# Side-chain swaps in a minibinder against a Bacteroidota thioesterase

A methionine sat midway along the target strand that lined this site, with a cluster of tyrosines and a helix nearby. The target was a thioesterase from unclassified Bacteroidota, possibly one domain of it, and its partner was a 76-residue minibinder. All structures and binding outcomes here were computed, and none was measured.

Target sequence: MYSSTTQFRVKYSETDQMGYVYYGNYAQYYEIGRAELFRNIGISYCQLEDDGFFMPVSEMYIKYKRPAKYDNLLTIKTTIKQIKGVRIYFYYELFNEDDKLLNYGETTMYFVSKKTMKPAKPPEWFVKELSKYIEFEEDEKNKNYGL

Starting binder sequence: GRDREERATIDIDVDVDDEGRPSFRVRVPVDPGESSLAALVRALRAAEADARRPYSPEERANGSIRVRFPPVYRDG

In silico complex, binder last:
């Protein structure tokens, strides 16, 4: 697994009239976490897209524990749990300034070629850079157990 | 009726009480050209509308969501 943290402030536009973050907007904080994770290892998400690939979400889960308010300073911890085949699995934890857990969640994502609009392996430069931090796994049938 | 056929949907299960089953479910058609994040936010707004009110911060702090996005490729 590989983890990265970053901080950001809740903006007014992300909150309701009571000053609390709308629960649907936490997903964009997870996106910030992914973007910063890649940036910290020298991978630009924009460069992946410029090379003709993108990484859509197939499934997301969020479990809420506490709300956040306008102008809170939040810490997002983003973890790549696994990369298997054309899929990549993320885990997220969001904290407030008092180190209290606000929510945690998961995204299952996959790589897509813009040329074909089909699932595809990411470019070799992406695999090379990311492999310094986490193993790319094959599907289960490629793992022999000496049977 | 069925003039809108074979539309991809975003499926959302909402569990407001942490009871291990959804309190309600929403299916929202995907708009052409919409980003996954924009589609998610729009779908969650629709889920709240189906529940007849926005949830309070306290209610939101006890629940979970599970969201299934349609595949972006034609064979899925």
């Amino acid at each position: 697994m590989y983890s990265s943290t970053t901080q950001f402030r809740v903006k007014y536009s992300e909150t309701d009239q009571m000053g609390y973050v709308y629960y649907g907007n936490y997903a964009q904080y997870y996106e910030i976490g992914r973007a910063e994770l890649f940036r910290n290892i020298g991978i630009s998400y924009c460069q992946l897209e410029d090379d003709g690939f993108f990484m859509p979400v197939s499934e997301m889960y969020i479990k809420y524990k506490r709300p956040a308010k306008y102008d809170n300073l939040l810490t997002i911890k983003t973890t790549i749990k696994q990369i298997k085949g054309v899929r990549i699995y993320f885990y997220y934890e969001l904290f407030n300034e008092d180190d209290k857990l606000l929510n945690y969640g998961e995204t299952t994502m996959y790589f897509v070629s813009k040329k074909t609009m089909k699932p595809a392996k990411p470019p070799e430069w992406f695999v090379k850079e990311l492999s310094k931090y986490i193993e790319f796994e094959e599907d289960e049938k490629n793992k022999n157990y000496g049977l | 009726g069925r003039d809108r056929e074979e539309r991809a949907t975003i499926d959302i299960d909402v569990d407001v009480d942490d009871e291990g089953r959804p309190s309600f479910r929403v299916r929202v058609p995907v708009d052409p050209g919409e980003s996954s994040l924009a589609a998610l936010v729009r779908a969650l707004r629709a889920a709240e509308a189906d529940a007849r009110r926005p949830y309070s911060p306290e209610e939101r702090a006890n629940g979970s969501i599970r969201v299934r996005f349609p595949p972006v490729y034609r064979d899925g």

In the starting model, the binder's third strand paired with the target's backbone at Ser58, Met60, Ile62 and Tyr64. The binder's helix lay against target Tyr22, Tyr23, Gly24, Ala27, Gln28 and Met60. Every swap below was made in the binder.

## Candidate 1: Leu37Phe, Arg60Pro, Ala61Asn, Arg66Glu

Helix residue Leu37 rested on target Ala27 and Gln28, and loop residue Ala61 on target Lys65. Binder Arg60 and Arg66 formed salt bridges with target Asp16 and Glu59, respectively.

Predicted binding was greatly weakened relative to the start, which was retained. The candidate could not be placed reliably. Removing both arginines, and putting an acid opposite target Glu59, plausibly spoiled the charge match.

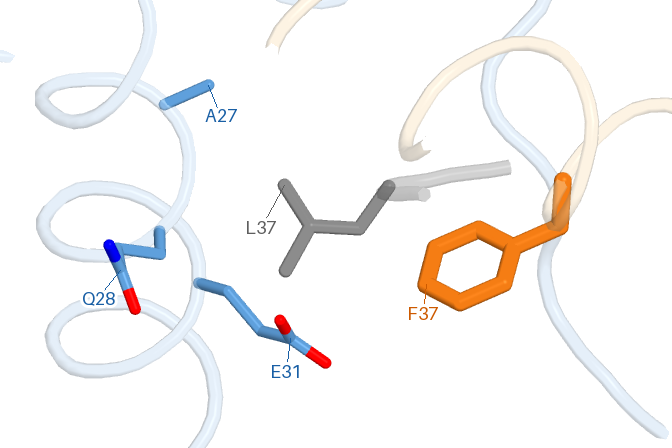
Leu37Phe overlaid on the earlier pose near target Ala27, Gln28 and Glu31, with the old side chain gray, the new one orange and target residues blue. In every panel, a dashed line is a polar contact in that particular model; only those that persist from model to model count as bonds in the text.

## Candidate 2: Arg4Glu, Ala61Glu

Of these loop residues, Arg4 had no lasting target contact, while Ala61 leaned on target Lys65.

The result was a tighter predicted binder than the start, and it became the best design so far. Glu4 stayed free, and Glu61 only grazed target Tyr64 and Lys65. An acid near that lysine may have added attraction, but the contacts did not clearly explain the gain.

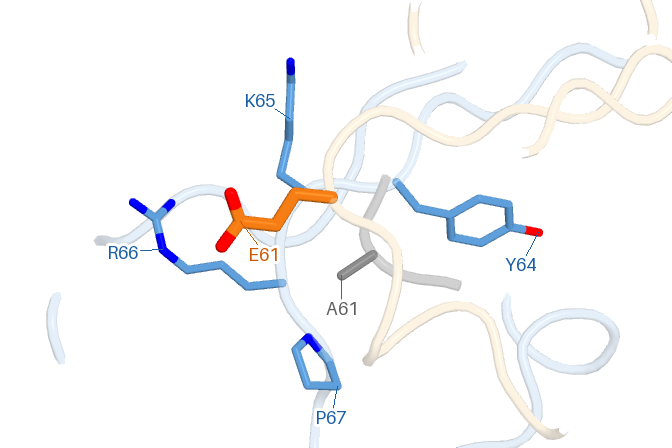
Ala61Glu beside target Tyr64, Lys65, Arg66 and Pro67.

## Candidate 3: Arg7Gly, Val41Thr, Ile65Ser

Loop residue Arg7 had no stable target partner, and helix residue Val41 touched target Tyr22. Strand residue Ile65 paired with the backbone of target Ile62 and nestled against Ile62 and Tyr64.

These swaps badly hurt predicted binding and were dropped. No dependable pose emerged. Lost hydrophobic bulk or added flexibility could have contributed, but no single swap could be blamed.

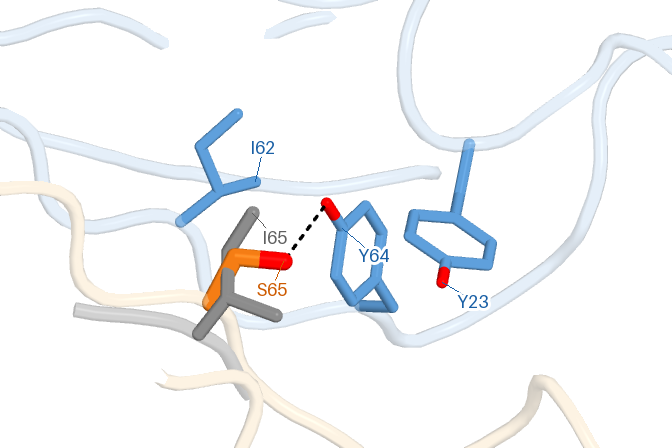
Ile65Ser near target Tyr23, Ile62 and Tyr64.

## Candidate 4: Arg45Glu, Arg74Lys, Gly76Asp

Helix residue Arg45 lay against target Tyr22. In the binder's tail, Arg74 brushed target Met117 and Gly76 was free.

The changes decreased predicted affinity and were not kept. None of the new residues held a contact, and binder Glu48 lost its hydrogen bonds to target Tyr22 and Tyr23. Glu45 seemed to give up the arginine's packing without supplying a replacement.

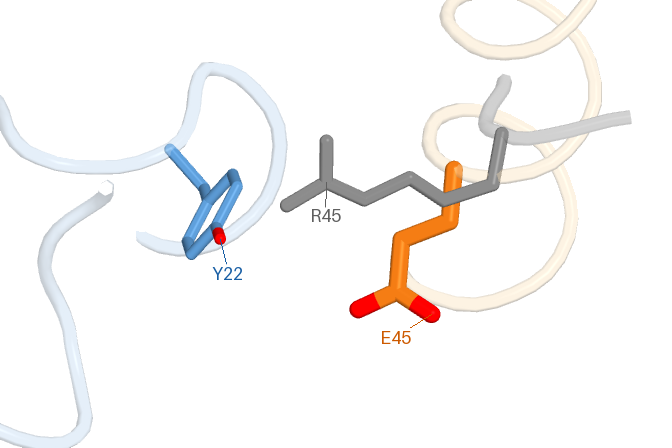
Arg45Glu beside target Tyr22.

## Candidate 5: Leu37Ala, Glu48Ala, Gly63Ser, Arg74Lys

On the helix, Leu37 touched target Gln28, and Glu48 hydrogen-bonded to target Tyr22 and Tyr23. Strand residue Gly63 paired with target Tyr64, and binder Arg74 skimmed target Met117.

In modelled binding, this candidate underperformed the best design so far and was set aside. Ser63 kept the backbone bond, and Lys74 grazed target Lys118. Binder Ala37 lost contact, and Ala48 scarcely reached target Tyr23, so the shortened helix side chains were the likelier cause.

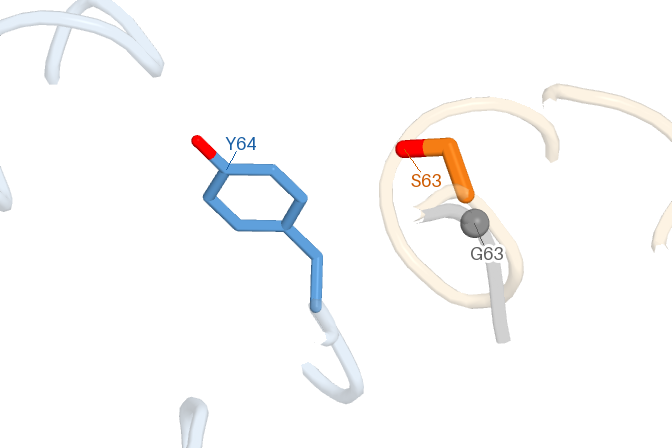
Gly63Ser opposite target Tyr64.

## Candidate 6: Ser36Trp, Arg45Met, Glu58Tyr, Phe69Asn

Helix residue Ser36 grazed target Val57, Arg45 met target Tyr22, and loop residue Glu58 met target Pro67. Strand residue Phe69 covered target Val57, Ser58 and Met60 and shared a backbone bond with Ser58.

The prediction was for much weaker binding, so the best design so far stood. The binder's placement was uncertain. Tryptophan may have crowded position 36, while polar asparagine would have been a poor cover for the greasy patch under position 69.

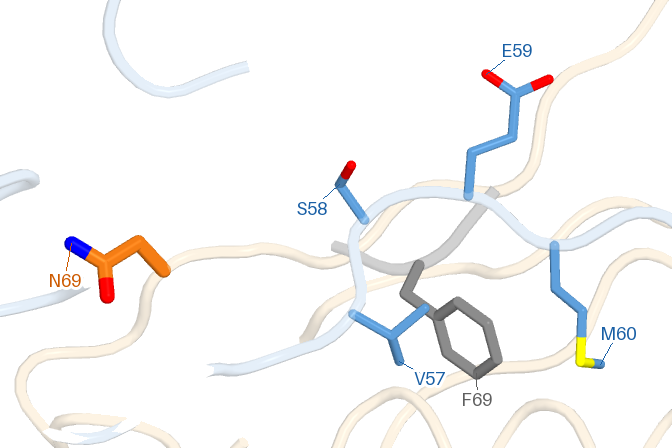
Phe69Asn overlaid on the earlier pose, with target Val57, Ser58, Glu59 and Met60.

## Candidate 7: Glu58Gln, Ser64Ile, Arg68Leu

Binder Glu58 rested on target Pro67. On the pairing strand, Ser64 lay against target Tyr61 and Lys63, and Arg68 lightly touched target Ser58 and Glu59.

Evaluation gave a far looser predicted binder, which was discarded. Without a trustworthy pose, the cause stayed open. Branched isoleucine may have fitted poorly at position 64, and Arg68Leu removed a positive charge near a target acid.

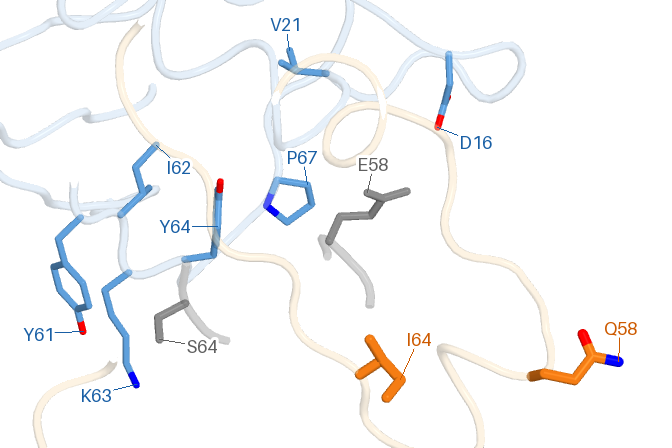
Glu58Gln and Ser64Ile overlaid on the earlier pose, with target residues including Tyr61, Lys63 and Pro67.

## Candidate 8: Val41Thr, Arg45Asp, Gly63Ser, Phe69Leu

Helix residues Val41 and Arg45 both leaned on target Tyr22. On the strand, Gly63 paired with target Tyr64, and Phe69 covered target Val57, Ser58 and Met60.

This set helped predicted binding and became the best design so far. Thr41 touched target Gly24 and hydrogen-bonded to Gln28, while binder Asp45 bonded to the Gly24 backbone. Binder Ser63 and Leu69 preserved the strand pairing, and Ser36 gained a bond to the backbone of target Val57, although Glu48 lost its bonds to target Tyr22 and Tyr23.

Target Gly24 lay near the start of a helix, where exposed backbone amides often welcome a short acid. That could explain why aspartate found a bond where glutamate had not, though its contribution was never isolated.

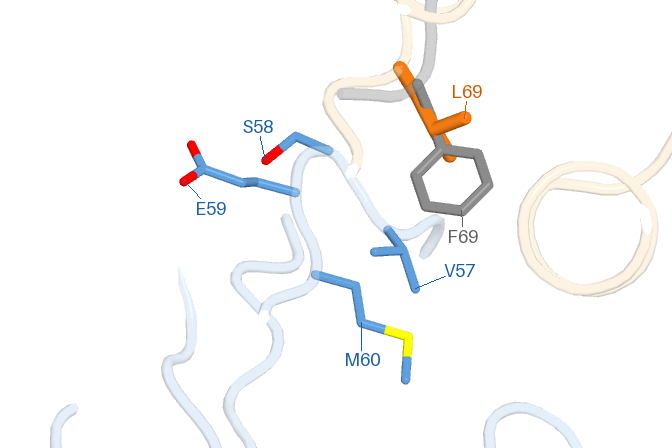
Phe69Leu against target Val57, Ser58, Glu59 and Met60.

## Candidate 9: Pro54Arg, Ile65Ser, Pro70Phe

Helix residue Pro54 had no lasting target contact, and strand residue Pro70 brushed target Tyr110. Binder Ile65 sat against target Tyr23 and Tyr64 while pairing with Ile62.

This candidate's predicted binding outperformed the best design so far, and all three swaps were carried forward. Ser65 kept only the backbone bond, Arg54 and Phe70 held no target contact, and Thr41 lost its bond to target Gln28.

The contacts did not explain the gain; replacing prolines may have steadied the binder's own helix and strand. Both Ile65Ser and Val41Thr had now appeared in improved designs, suggesting that candidate 3 suffered from Arg7Gly or from its different sequence context.

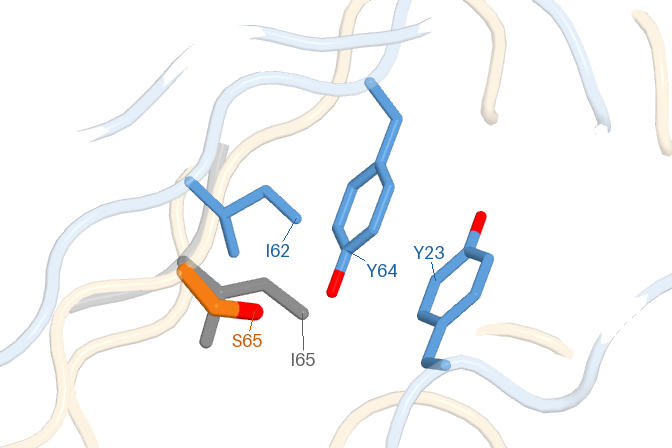
Ile65Ser beside target Tyr23, Ile62 and Tyr64.

## Candidate 10: Leu37Phe, Glu48Ala, Ser63Thr

Binder Leu37 rested on target Ala27 and Gln28. Glu48 touched target Tyr23 and bonded to its backbone, and Ser63 paired with target Tyr64.

Together, the swaps lowered modelled affinity and were rejected. Phe37 and Thr63 kept their predecessors' contacts. Ala48 still touched target Tyr23 but lost the hydrogen bond, and binder Arg52 lost its salt bridge to target Asp16. As in candidate 5, removing the acid at position 48 was a likely cost.

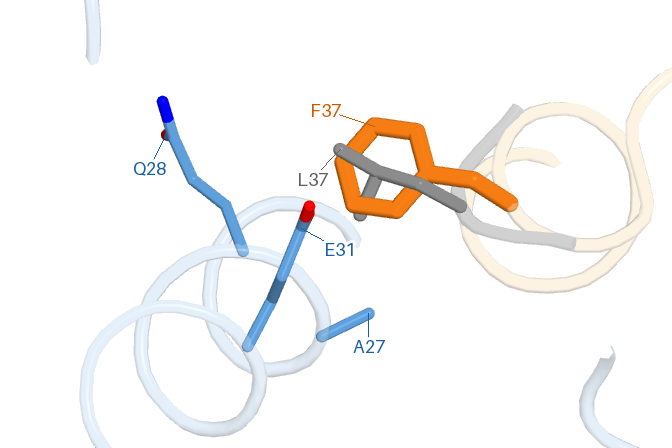
Leu37Phe against target Ala27, Gln28 and Glu31.

## Candidate 11: Ser23Arg, Pro29Phe

Both residues lay on the binder's second strand, without persistent target contacts.

Predicted binding was essentially unchanged, and the swaps were not adopted. Neither new side chain engaged the target, probably explaining the indifference. Elsewhere, binder Ser36 gained contact with target Pro56, and binder Glu19 lost its salt bridge to target Lys63.

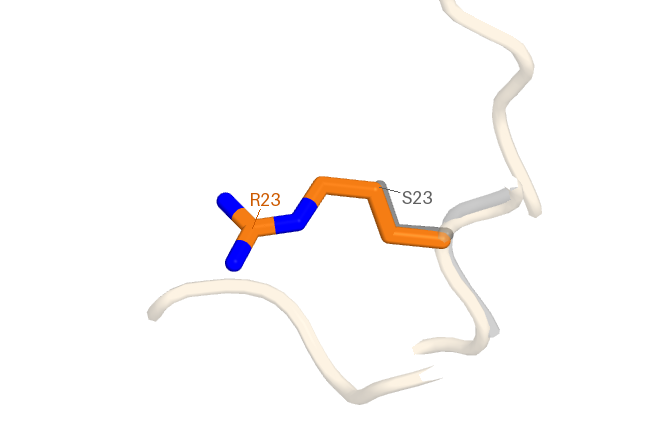
Ser23Arg, with no target residue near enough to draw.

## Candidate 12: Ala8Met, Val16Leu, Asn62Gly

Ala8, in a loop, and Val16, on the first strand, did not engage the target. On the pairing strand, Asn62 bonded through its backbone to target Lys63 and Tyr64, and through its side chain to Lys65.

The resulting binder was predicted to be about as tight as the best design so far, which stayed in place. Met8 and Leu16 remained free, and Gly62 kept the backbone bonds. The lost bond to target Lys65 appeared dispensable here.

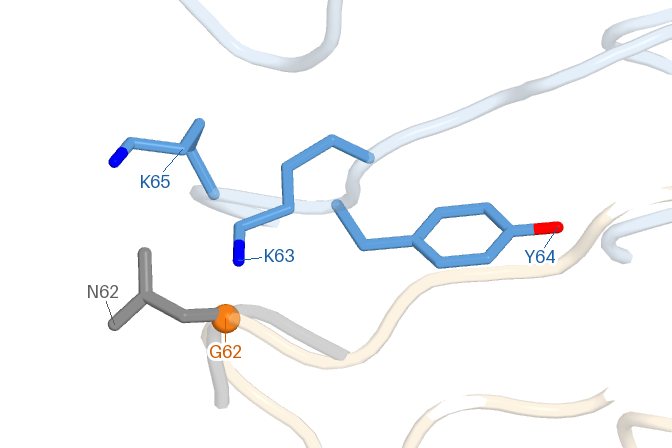
Asn62Gly alongside target Lys63, Tyr64 and Lys65.

## Candidate 13: Arg21Lys, Leu40Phe, Asp45Glu, Ser64Phe

On the helix, Leu40 fitted among target Ala27, Val57 and Met60, and Asp45 bonded to target Gly24. On the strands, Arg21 grazed target Lys63, and Ser64 lay against target Tyr61 and Lys63.

These swaps severely hurt predicted binding and were dropped. Phe40 left target Ala27 and spread along Val57 to Met60, while binder Glu45 lost the hydrogen bond. Phe64 kept its neighbours, Lys21 had no target partner, and binder Asp17 and Glu19 lost their salt bridges to target Lys63. The larger side chains probably disturbed a close fit.

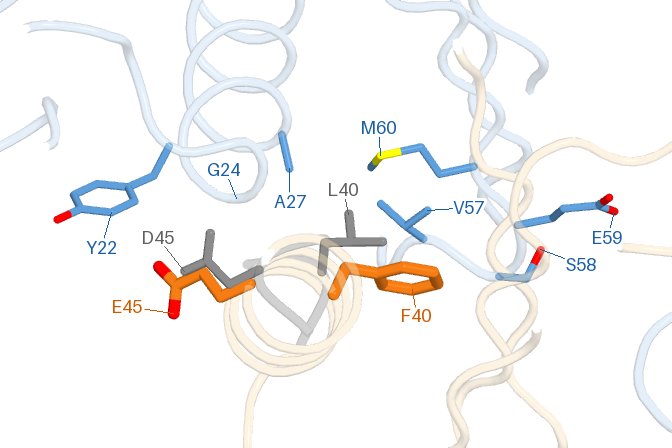
Leu40Phe and Asp45Glu, with target residues including Gly24, Ala27, Val57 and Met60.

## Candidate 14: Glu48Arg, Ser63Thr, Arg66Asn, Tyr73Val

Binder Glu48 bonded to target Tyr23, and Ser63 to target Tyr64. Binder Arg66 lay on target Tyr61 and formed a salt bridge with Glu59, while tail residue Tyr73 skimmed target Met117 and Lys118.

The candidate's computed binding fell short of the best design so far, and it was not kept. The binder shifted, leaving Thr63, Asn66 and Val73 without stable contacts. Arg48 touched target Tyr23 without bonding, and binder Arg21 approached the like-charged target Lys65. Poorer charge matching was a plausible cause.

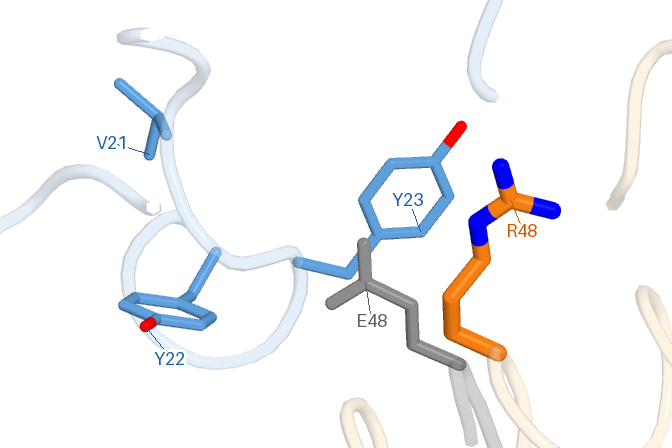
Glu48Arg near target Val21, Tyr22 and Tyr23.

## Candidate 15: Ser36Gly, Glu48Asp, Glu61Asp, Arg68Pro

Helix residues Ser36 and Glu48 bonded to the backbones of target Val57 and Tyr23, respectively. Binder Glu61 brushed target Tyr64, and Arg68 brushed target Ser58.

The changes sharply decreased predicted affinity and were discarded. Gly36 and Asp48 lost those hydrogen bonds, and Asp61 and Pro68 held no contacts. The pose moved, breaking binder Asn62's backbone bonds to the target. Proline may have distorted the pairing strand, and aspartate may have been too short at position 48.

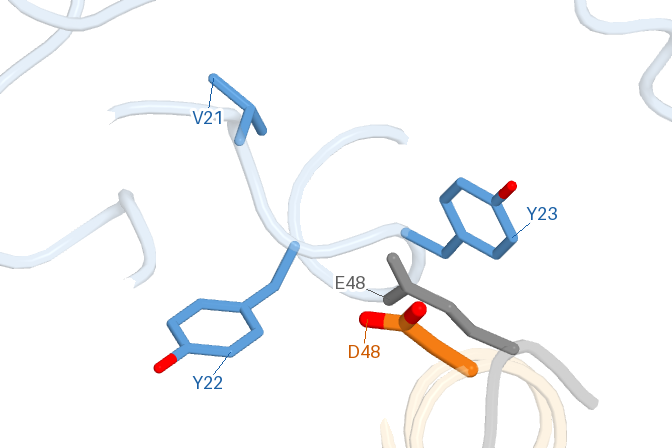
Glu48Asp near target Val21, Tyr22 and Tyr23.

## Candidate 16: Thr41Val, Asn62Gly

Helix residue Thr41 rested on target Gly24, and strand residue Asn62 bonded to target Lys63, Tyr64 and Lys65.

The prediction was for greatly weakened binding, and neither swap was kept. Val41 touched target Gly24 and Gln28, but the binder shifted, Gly62 disengaged, and Ser63 lost its pairing with target Tyr64. Asn62Gly had been tolerated in candidate 12, which cast suspicion on Thr41Val. Yet earlier designs had paired normally with valine, so the combination may have been responsible.

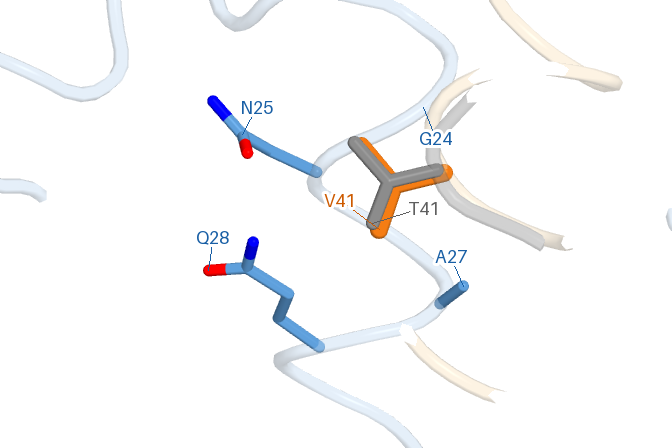
Thr41Val against target Gly24, Asn25, Ala27 and Gln28.

## The final design

Candidate 9 was the overall best, with far better predicted binding than the start. It carried Arg4Glu, Val41Thr, Arg45Asp, Pro54Arg, Ala61Glu, Gly63Ser, Ile65Ser, Phe69Leu and Pro70Phe, and its interface was modelled with confidence.

Final binder sequence: GRDEEERATIDIDVDVDDEGRPSFRVRVPVDPGESSLAALTRALDAAEADARRRYSPEERENSSSRVRLFPVYRDG

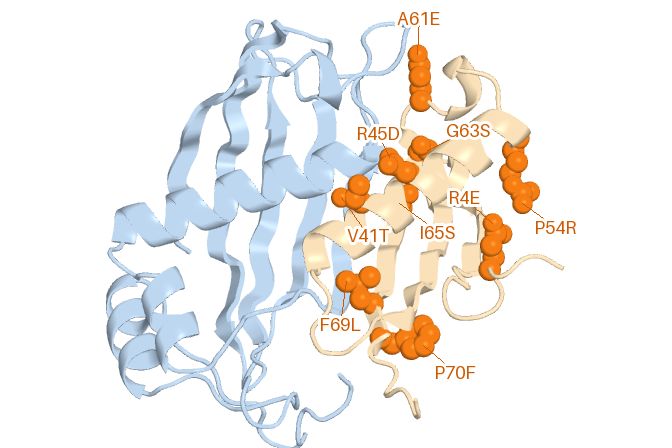
The final complex, with the target pale blue, the binder pale orange and side chains that differ from the start as orange spheres.

## What the predictions favored

Because swaps came in groups, these preferences were inferred. The predictions favored a binder strand paired through positions 62, 63, 65, 67 and 69 with the target backbone from Tyr64 to Ser58. Serine served at binder positions 63 to 65, asparagine at 62, and a hydrophobic residue at 69, over target Val57.

On the binder's helix, they favored leucines at 37, 40 and 44 to cover the surface around target Gly24, Ala27 and Met60, with small hydroxyl residues at 36 and 41. Aspartate at 45 and the longer glutamate at 48 reached the backbones of target Gly24 and Tyr23. Opposite charges lined the rim: binder Asp17 and Glu19 met target Lys63, binder Arg52 met target Asp16, and binder Arg66 met target Glu59.

The binder changes to avoid, each seen in candidates with weaker predicted binding, were replacing Glu48 or Arg66, adding bulk at 36, 37, 40 or 64, and placing glutamate at 45, proline at 68 or asparagine at 69. Valine at 41 combined with glycine at 62 was also disfavored.